# Reshaping a minibinder against a YdhG-like protein

Our target is a YdhG-like domain-containing protein: MDEQIQGVFDQFPKSVKEHLLQVRTLIFSVAEEHQLGSVEETLKWGQPSYMVKTGSTVRLGFDANDPQTYCVYFHCQTTLVETFRELYGDEMEYQGNRAIVFRIDKPLAEPQLRHCLYLALNYHKLKHLPLLGA

Our starting design is a minibinder of 93 residues: GVREGLSRLRDAVEDAFEVKNKELKAARKAGRNARRIKRQIEQLARYYKRLRRLFERYRELVFRAAGDEAEQERLFRQFLRQLAQAYRDYARQ

In silico complex, binder last:
Amino acid sequence: MDEQIQGVFDQFPKSVKEHLLQVRTLIFSVAEEHQLGSVEETLKWGQPSYMVKTGSTVRLGFDANDPQTYCVYFHCQTTLVETFRELYGDEMEYQGNRAIVFRIDKPLAEPQLRHCLYLALNYHKLKHLPLLGA
Amino acid sequence: GVREGLSRLRDAVEDAFEVKNKELKAARKAGRNARRIKRQIEQLARYYKRLRRLFERYRELVFRAAGDEAEQERLFRQFLRQLAQAYRDYARQ
Repeated sequence: MDEQIQGVFDQFPKSVKEHLLQVRTLIFSVAEEHQLGSVEETLKWGQPSYMVKTGSTVRLGFDANDPQTYCVYFHCQTTLVETFRELYGDEMEYQGNRAIVFRIDKPLAEPQLRHCLYLALNYHKLKHLPLLGA
Repeated sequence: GVREGLSRLRDAVEDAFEVKNKELKAARKAGRNARRIKRQIEQLARYYKRLRRLFERYRELVFRAAGDEAEQERLFRQFLRQLAQAYRDYARQ
């Protein structure tokens, strides 16, 4: 992990950091399991950011004004979050057309998130399909 | 704070995308010409990308200037001028 990116994770509150590192592990796991290629890890908007050639960017963050949550962000021009709402409804929480919101006091909805991450990391191949082919 | 202001600007541009995407869907559903709406979305996308690049550059420069408060202040003022110019360029379209 790059020094600047490590520094960003170290600035999160401990529980938020632990959960976002779990999401990071899932991003790399999904990319490997589906053979999506090398994951590019950078910062966008000062947030850890993940992309493969076939996909749209996934960003990890938290809002200091809502310290009991953490977020997985998706590009606002995609149909990703719209699709997630259709697929999963109230099984998860969302913010606008940009994020899935998780609470630090609840277990990560890993099966649902893994599927959402696959859709994001493969977005360019799926973007022309209804519900991204799901 | 200052970080909150930038987050609100990012969020405002993202909200504008949502509004424009809804307008585009409505125009297509009604069989209306959507060329102007698509152009506005493209202009907004360029503005969003420019803002992101300005912030990322600013963050990098401040990181490199660790321990130099005078340089960090200069970089912040430069960043504010760049944000203002980006908005003026966007608003002129």

Let's look at the site, much of which is built from loops. Helix 1 of the binder runs past target C76, Q77 and N97 and offers acidic side chains to target R59 and R98. Helix 2 lies against the target loop carrying W45 and G46, and reaches Q4 on a target helix. Both chains start with an arginine at position 59, so keep those apart.

Nothing here has been measured at the bench: every structure and outcome is a computer prediction. Each step makes one or more swaps in the binder and is compared with the baseline, the best design up to that point.

## E56D

We begin with E56D in helix 2, which is predicted to improve binding. The glutamate hydrogen bonds to the backbone of target W45. Aspartate keeps that bond, also reaches the backbone of G46, and rests against K44. The same charge on a shorter side chain seems to fit this loop more closely. Elsewhere, binder D11 gains a salt bridge to target R98. We carry D56 forward.

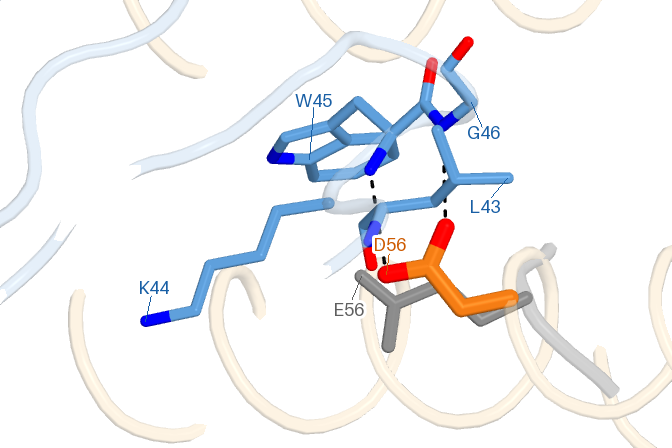
E56D beside target K44, W45 and G46, with the old side chain gray, the new one orange and target residues blue. Throughout, dashed lines are the polar contacts of just the one model drawn; the text goes by what most predictions agree on, which may be fewer bonds.

## E14D/L51V

Pair E14D in helix 1 with L51V in helix 2, and the design comes out far behind in the prediction. In the baseline, E14 forms salt bridges with target R59 and R98, while L51 leans on target W45. Both swaps shorten a side chain, so lost reach is a plausible cause. The variant cannot be placed reliably on the target, however, and we cannot divide the blame.

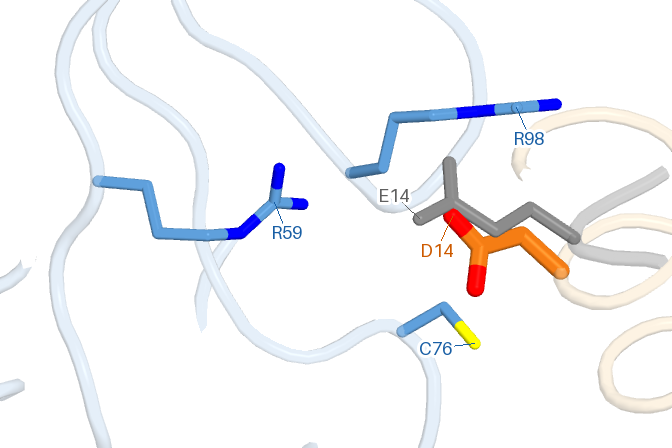
E14D with target R59, C76 and R98.

## E14H/E18Q

E14H/E18Q, both in helix 1, underperforms badly in silico. E14 loses the charge that pairs it with the target arginines. E18, which lies against target G96 and N97 and hydrogen bonds to the N97 backbone, becomes an amide. Removing acids near a positive patch is probably costly, but there is no dependable model of this complex in which to check.

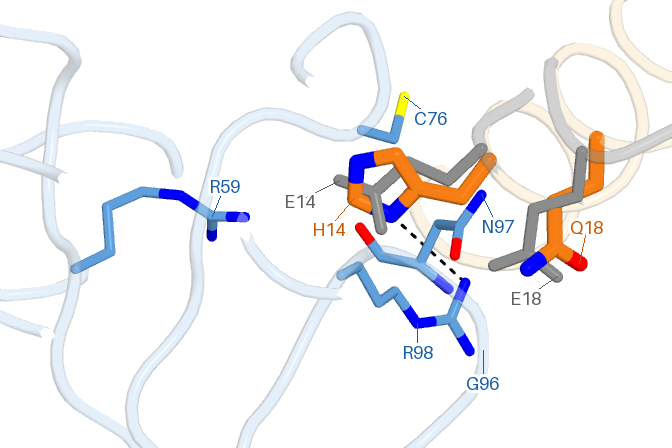
E14H and E18Q among target R59, C76, G96, N97 and R98.

## R52M

R52M in helix 2 leaves the score about level. Arginine and methionine both lie along target K44 and W45, which suggests that this contact uses the long stalk of the side chain and can do without its charged tip. The baseline keeps R52.

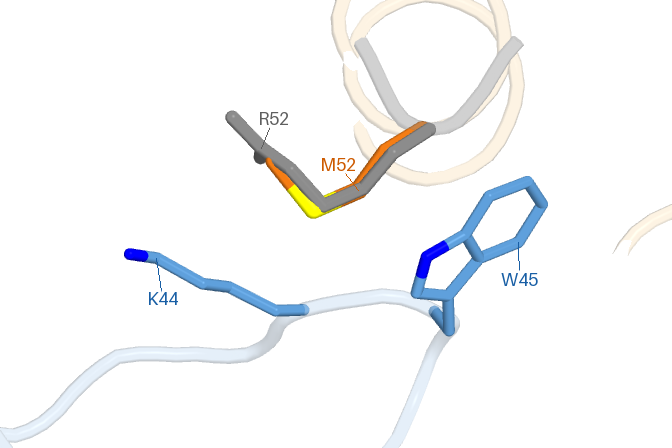
R52M next to target K44 and W45.

## A45L/F63H

Staying on helix 2, A45L/F63H is far inferior by the score. A45 only grazes target Q77, and F63 rests on target E3 and Q4. Leucine may be too bulky for the first spot, or histidine too polar for the second. Both ideas remain guesses, because the prediction settles on no clear arrangement of the chains.

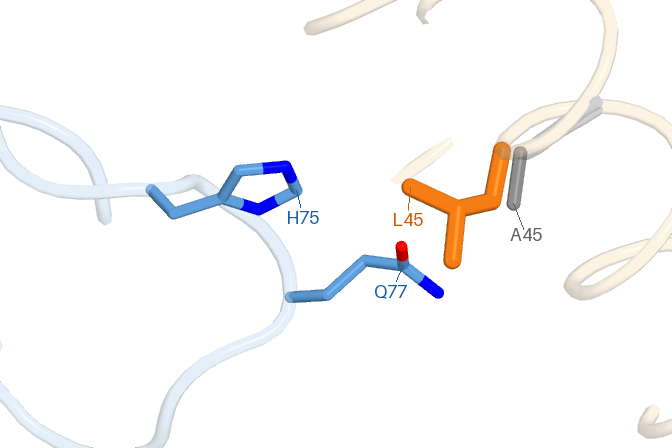
A45L near target H75 and Q77, with the variant laid onto the earlier design's pose.

## E18T/Y48I

E18T/Y48I, with a swap on each interface helix, is computed to be highly unfavorable. In the baseline, E18 reaches the backbone of target N97, and Y48 both touches and hydrogen bonds to target W45. The replacements are shorter and branch close to the backbone, and isoleucine has neither ring nor hydroxyl. Either change could matter, and where this variant would sit is uncertain.

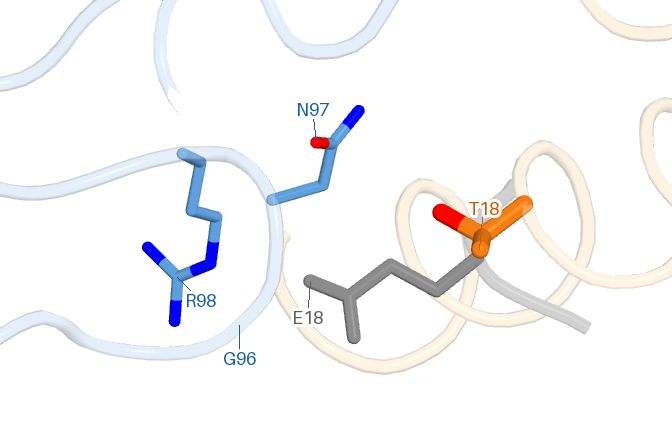
E18T with target G96, N97 and R98.

## F17L

With F17L in helix 1, predicted binding is essentially unchanged. Leucine covers target C76 and Q77, as phenylalanine does. A medium-sized hydrophobic group apparently serves here without an aromatic ring. With nothing gained, F17 stays.

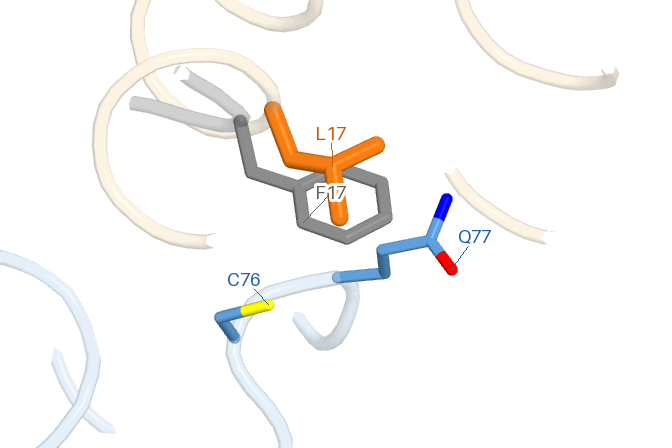
F17L against target C76 and Q77.

## R10M/F17W

R10M/F17W, again in helix 1, is predicted to impair binding severely. R10 lies on target W45, close to the like charge of target R59, so a neutral side chain might seem welcome. But methionine could alter the W45 contact, and tryptophan could crowd target C76 and Q77. No trustworthy complex emerges to tell these possibilities apart.

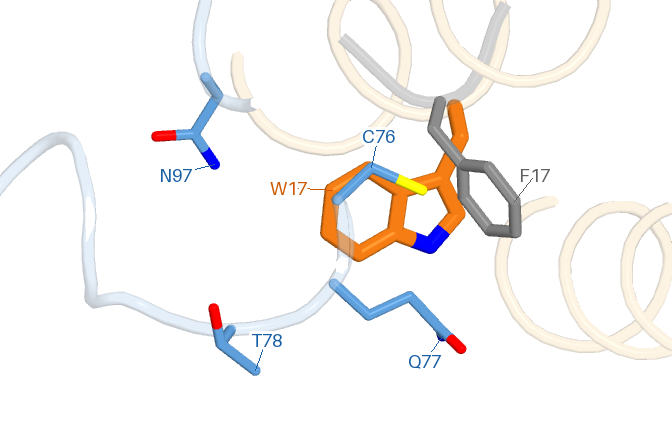
F17W near target C76, Q77, T78 and N97, with the variant laid onto the earlier design's pose.

## D15H/R59A

Next, D15H/R59A roughly ties with the baseline in silico. On helix 1, histidine gives up the salt bridge from D15 to target R98 and finds no lasting partner. On helix 2, alanine loses the contact of binder R59 with target G46 and just brushes Q4. Either those contacts are dispensable or the swaps offset each other. We keep neither.

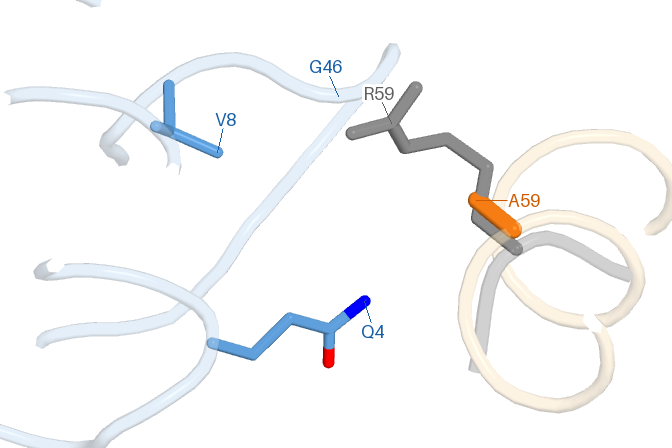
Binder R59A with target Q4, V8 and G46.

## D11V/R59L

D11V/R59L outperforms the baseline in silico by a wide margin. On helix 1, valine trades the salt bridge of D11 for packing against the same residue, target R98. On helix 2, leucine only skims target Q4 and G46, where arginine rests against G46.

Why might that help? The stalk of target R98 can accept a nonpolar neighbor while binder E14 and D15 meet its charge. Dropping a binder arginine may also ease repulsion from a site rich in basic residues. Neither swap is tested alone, so the credit goes to the pair, and both enter the baseline.

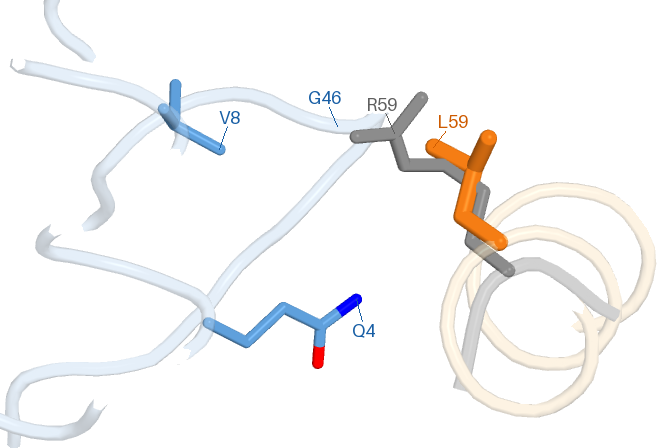
Binder R59L with target Q4, V8 and G46.

## I41Y/Y48M

The prediction puts I41Y/Y48M, both in helix 2, far behind. Tyrosine 41 hydrogen bonds to target Q77, which isoleucine hardly reaches. Methionine 48 still touches target W45 but loses the hydrogen bond to it and the contact with C76. Binder R10 and N21 pick up contacts, yet E14 loses its salt bridge to target R98 and L6 leaves W45. The new interactions seem a poor exchange for those at the center of the site.

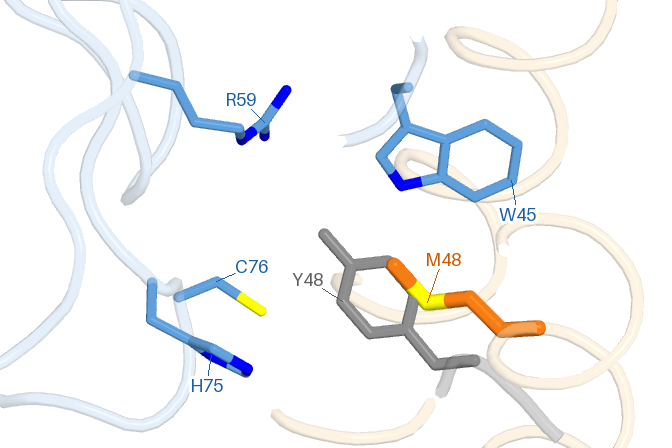
Y48M among target W45, R59, H75 and C76.

## E14D

Now take E14D alone: it is computed to be strongly unfavorable. Aspartate still touches target C76 and pairs with R98, but it no longer packs against R98 or bridges to target R59. Binder Y48 also slips off C76. Since the charge is unchanged, we can infer that this helix 1 position needs the length of glutamate to span the target arginines. The very shortening that helps at position 56 is costly here.

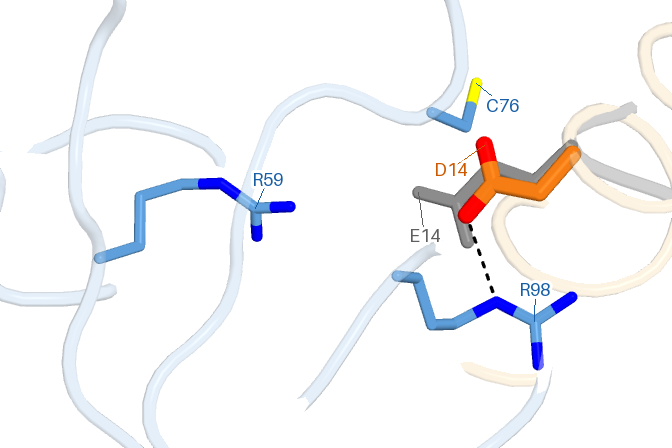
E14D beside target R59, C76 and R98.

## V11I/F63K

V11I/F63K is inferior by the score. On helix 1, isoleucine meets target R98 much as valine does. On helix 2, lysine makes only glancing contact with target Q4, where the phenyl ring covers E3 and Q4. Binder Y48 gains target H75, but E14 loses its bridge to target R59. The missing ring is a reasonable suspect, though the larger residue one turn from E14 could also contribute.

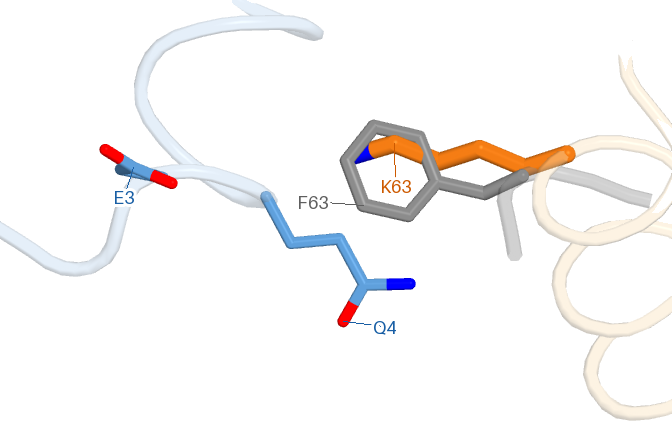
F63K next to target E3 and Q4.

## R3T/I41K

A large loss of binding is predicted for R3T/I41K. Both positions are peripheral. Residue 3, in helix 1, moves from faint contact with target G46 to faint contact with target Q11 and F62, and residue 41, in helix 2, stays at the fringe of Q77. Those contacts explain little. Farther in, binder L6 leaves target W45, and E14 and Y48 leave C76, as V13 and E18 move onto W45 and C76 respectively. The whole binder may have shifted.

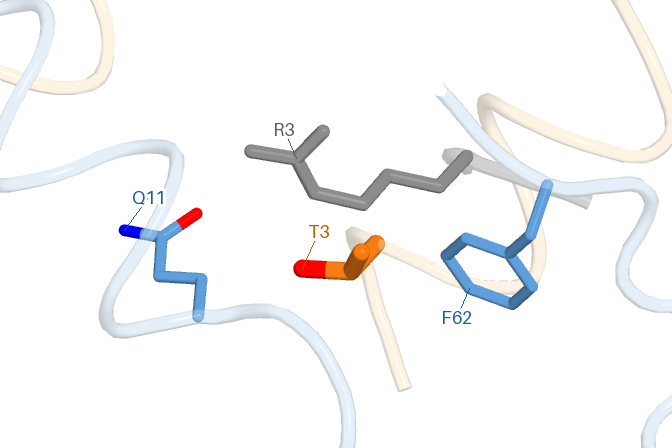
R3T near target Q11 and F62, with the old binder laid onto the new pose.

## E60K

E60K reverses a charge on helix 2 and makes little difference to the score. In this baseline the glutamate scarcely reaches target Q4, and the same holds for lysine. The position appears too loosely engaged for its charge to matter. E60 remains.

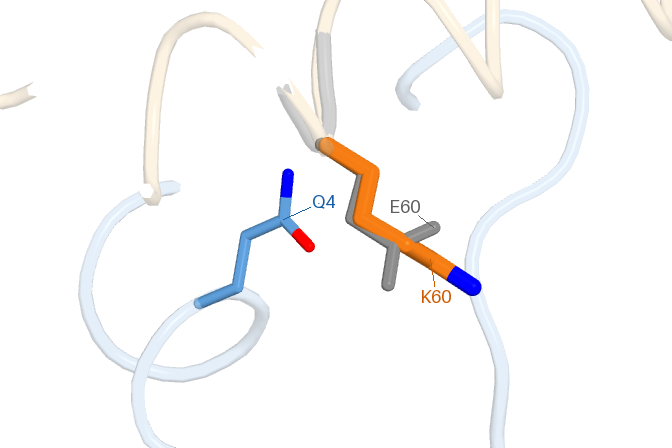
E60K beside target Q4.

## R52V

R52V, also in helix 2, underperforms in silico. Valine still contacts target K44 and W45, though binder Y48 loses touch with C76. Because methionine is tolerated here on an earlier baseline, the missing charge is an unlikely cause. More plausibly, short, branched valine covers this surface less well or suits the helix less.

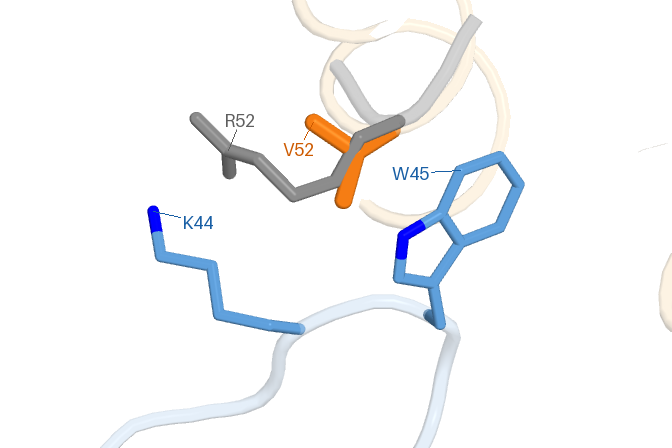
R52V against target K44 and W45.

## L6V/R52M

L6V/R52M comes out ahead in the prediction. Valine 6, in helix 1, keeps leucine's contact with target W45, and methionine 52 keeps arginine's with K44 and W45, so the contacts offer no clear reason. R52M alone is neutral on an earlier baseline and L6V is never tested alone, so we credit them jointly. Notice that binder Y48 leaves target C76 here too, which makes that loss a weak explanation for the previous step. Both swaps join the baseline.

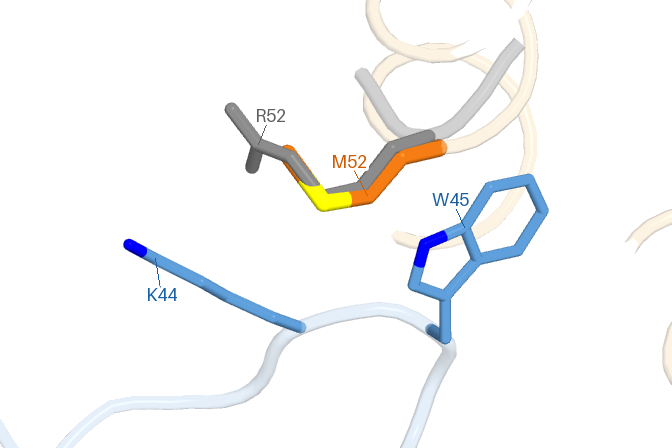
R52M alongside target K44 and W45.

## R10A/F55Q

R10A/F55Q is far inferior by the score. On helix 1, alanine removes a positive charge near target R59 and R98 and still touches W45. On helix 2, glutamine stays against W45 and adds a hydrogen bond to its backbone. That sounds attractive, but one side chain is now much smaller and the other polar. The tryptophan is probably less well buried, although we cannot say which swap matters more. The baseline stands.

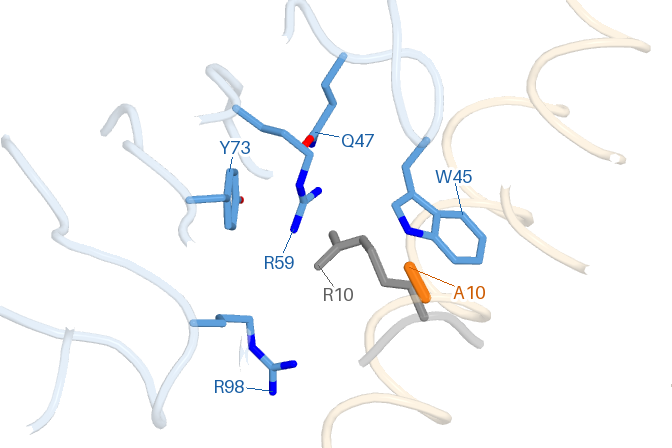
R10A among target W45, Q47, R59, Y73 and R98.

## L6V/D11V/R52M/E56D/R59L

The best design of the series carries these five swaps: GVREGVSRLRVAVEDAFEVKNKELKAARKAGRNARRIKRQIEQLARYYKRLMRLFDRYLELVFRAAGDEAEQERLFRQFLRQLAQAYRDYARQ

It far outperforms the starting design in silico, and its interface is predicted with confidence.

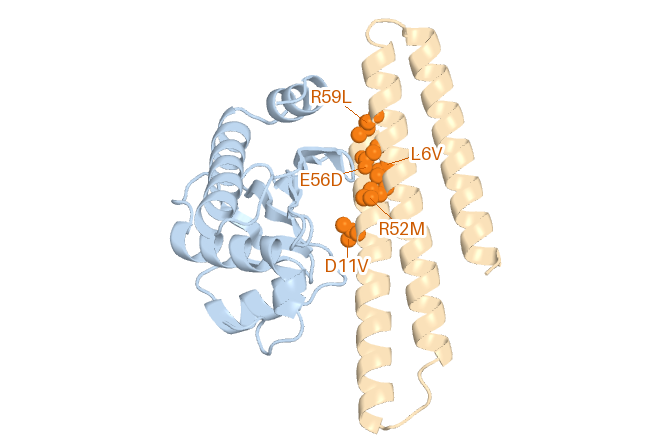
The whole final complex, with the target pale blue, the binder pale orange and the side chains that differ from the start as orange spheres.

So what does this target want from a binder? The predictions favor a largely hydrophobic cradle around target W45, built from binder V6, R10, Y48, L51, M52 and F55. Position 52 does better with a long side chain than with valine, and a short acid at 56 suits the backbone of that target loop. Every variant that replaces R10, Y48, L51 or F55 falls far behind, though always alongside another swap.

At target R59 and R98, the clearest preference is for a full-length glutamate at binder position 14. Valine at 11 is favored together with leucine at 59. Position 17 accepts phenylalanine or leucine against target C76 and Q77, and paired swaps suggest keeping binder E18 and F63. Position 60 takes either charge.

The predictions argue against shortening E14, thinning the cover on target W45, or trading an aromatic contact for a polar one just to gain a hydrogen bond. They also urge care at the rim, where swaps at lightly engaged positions can come with changes across the whole interface.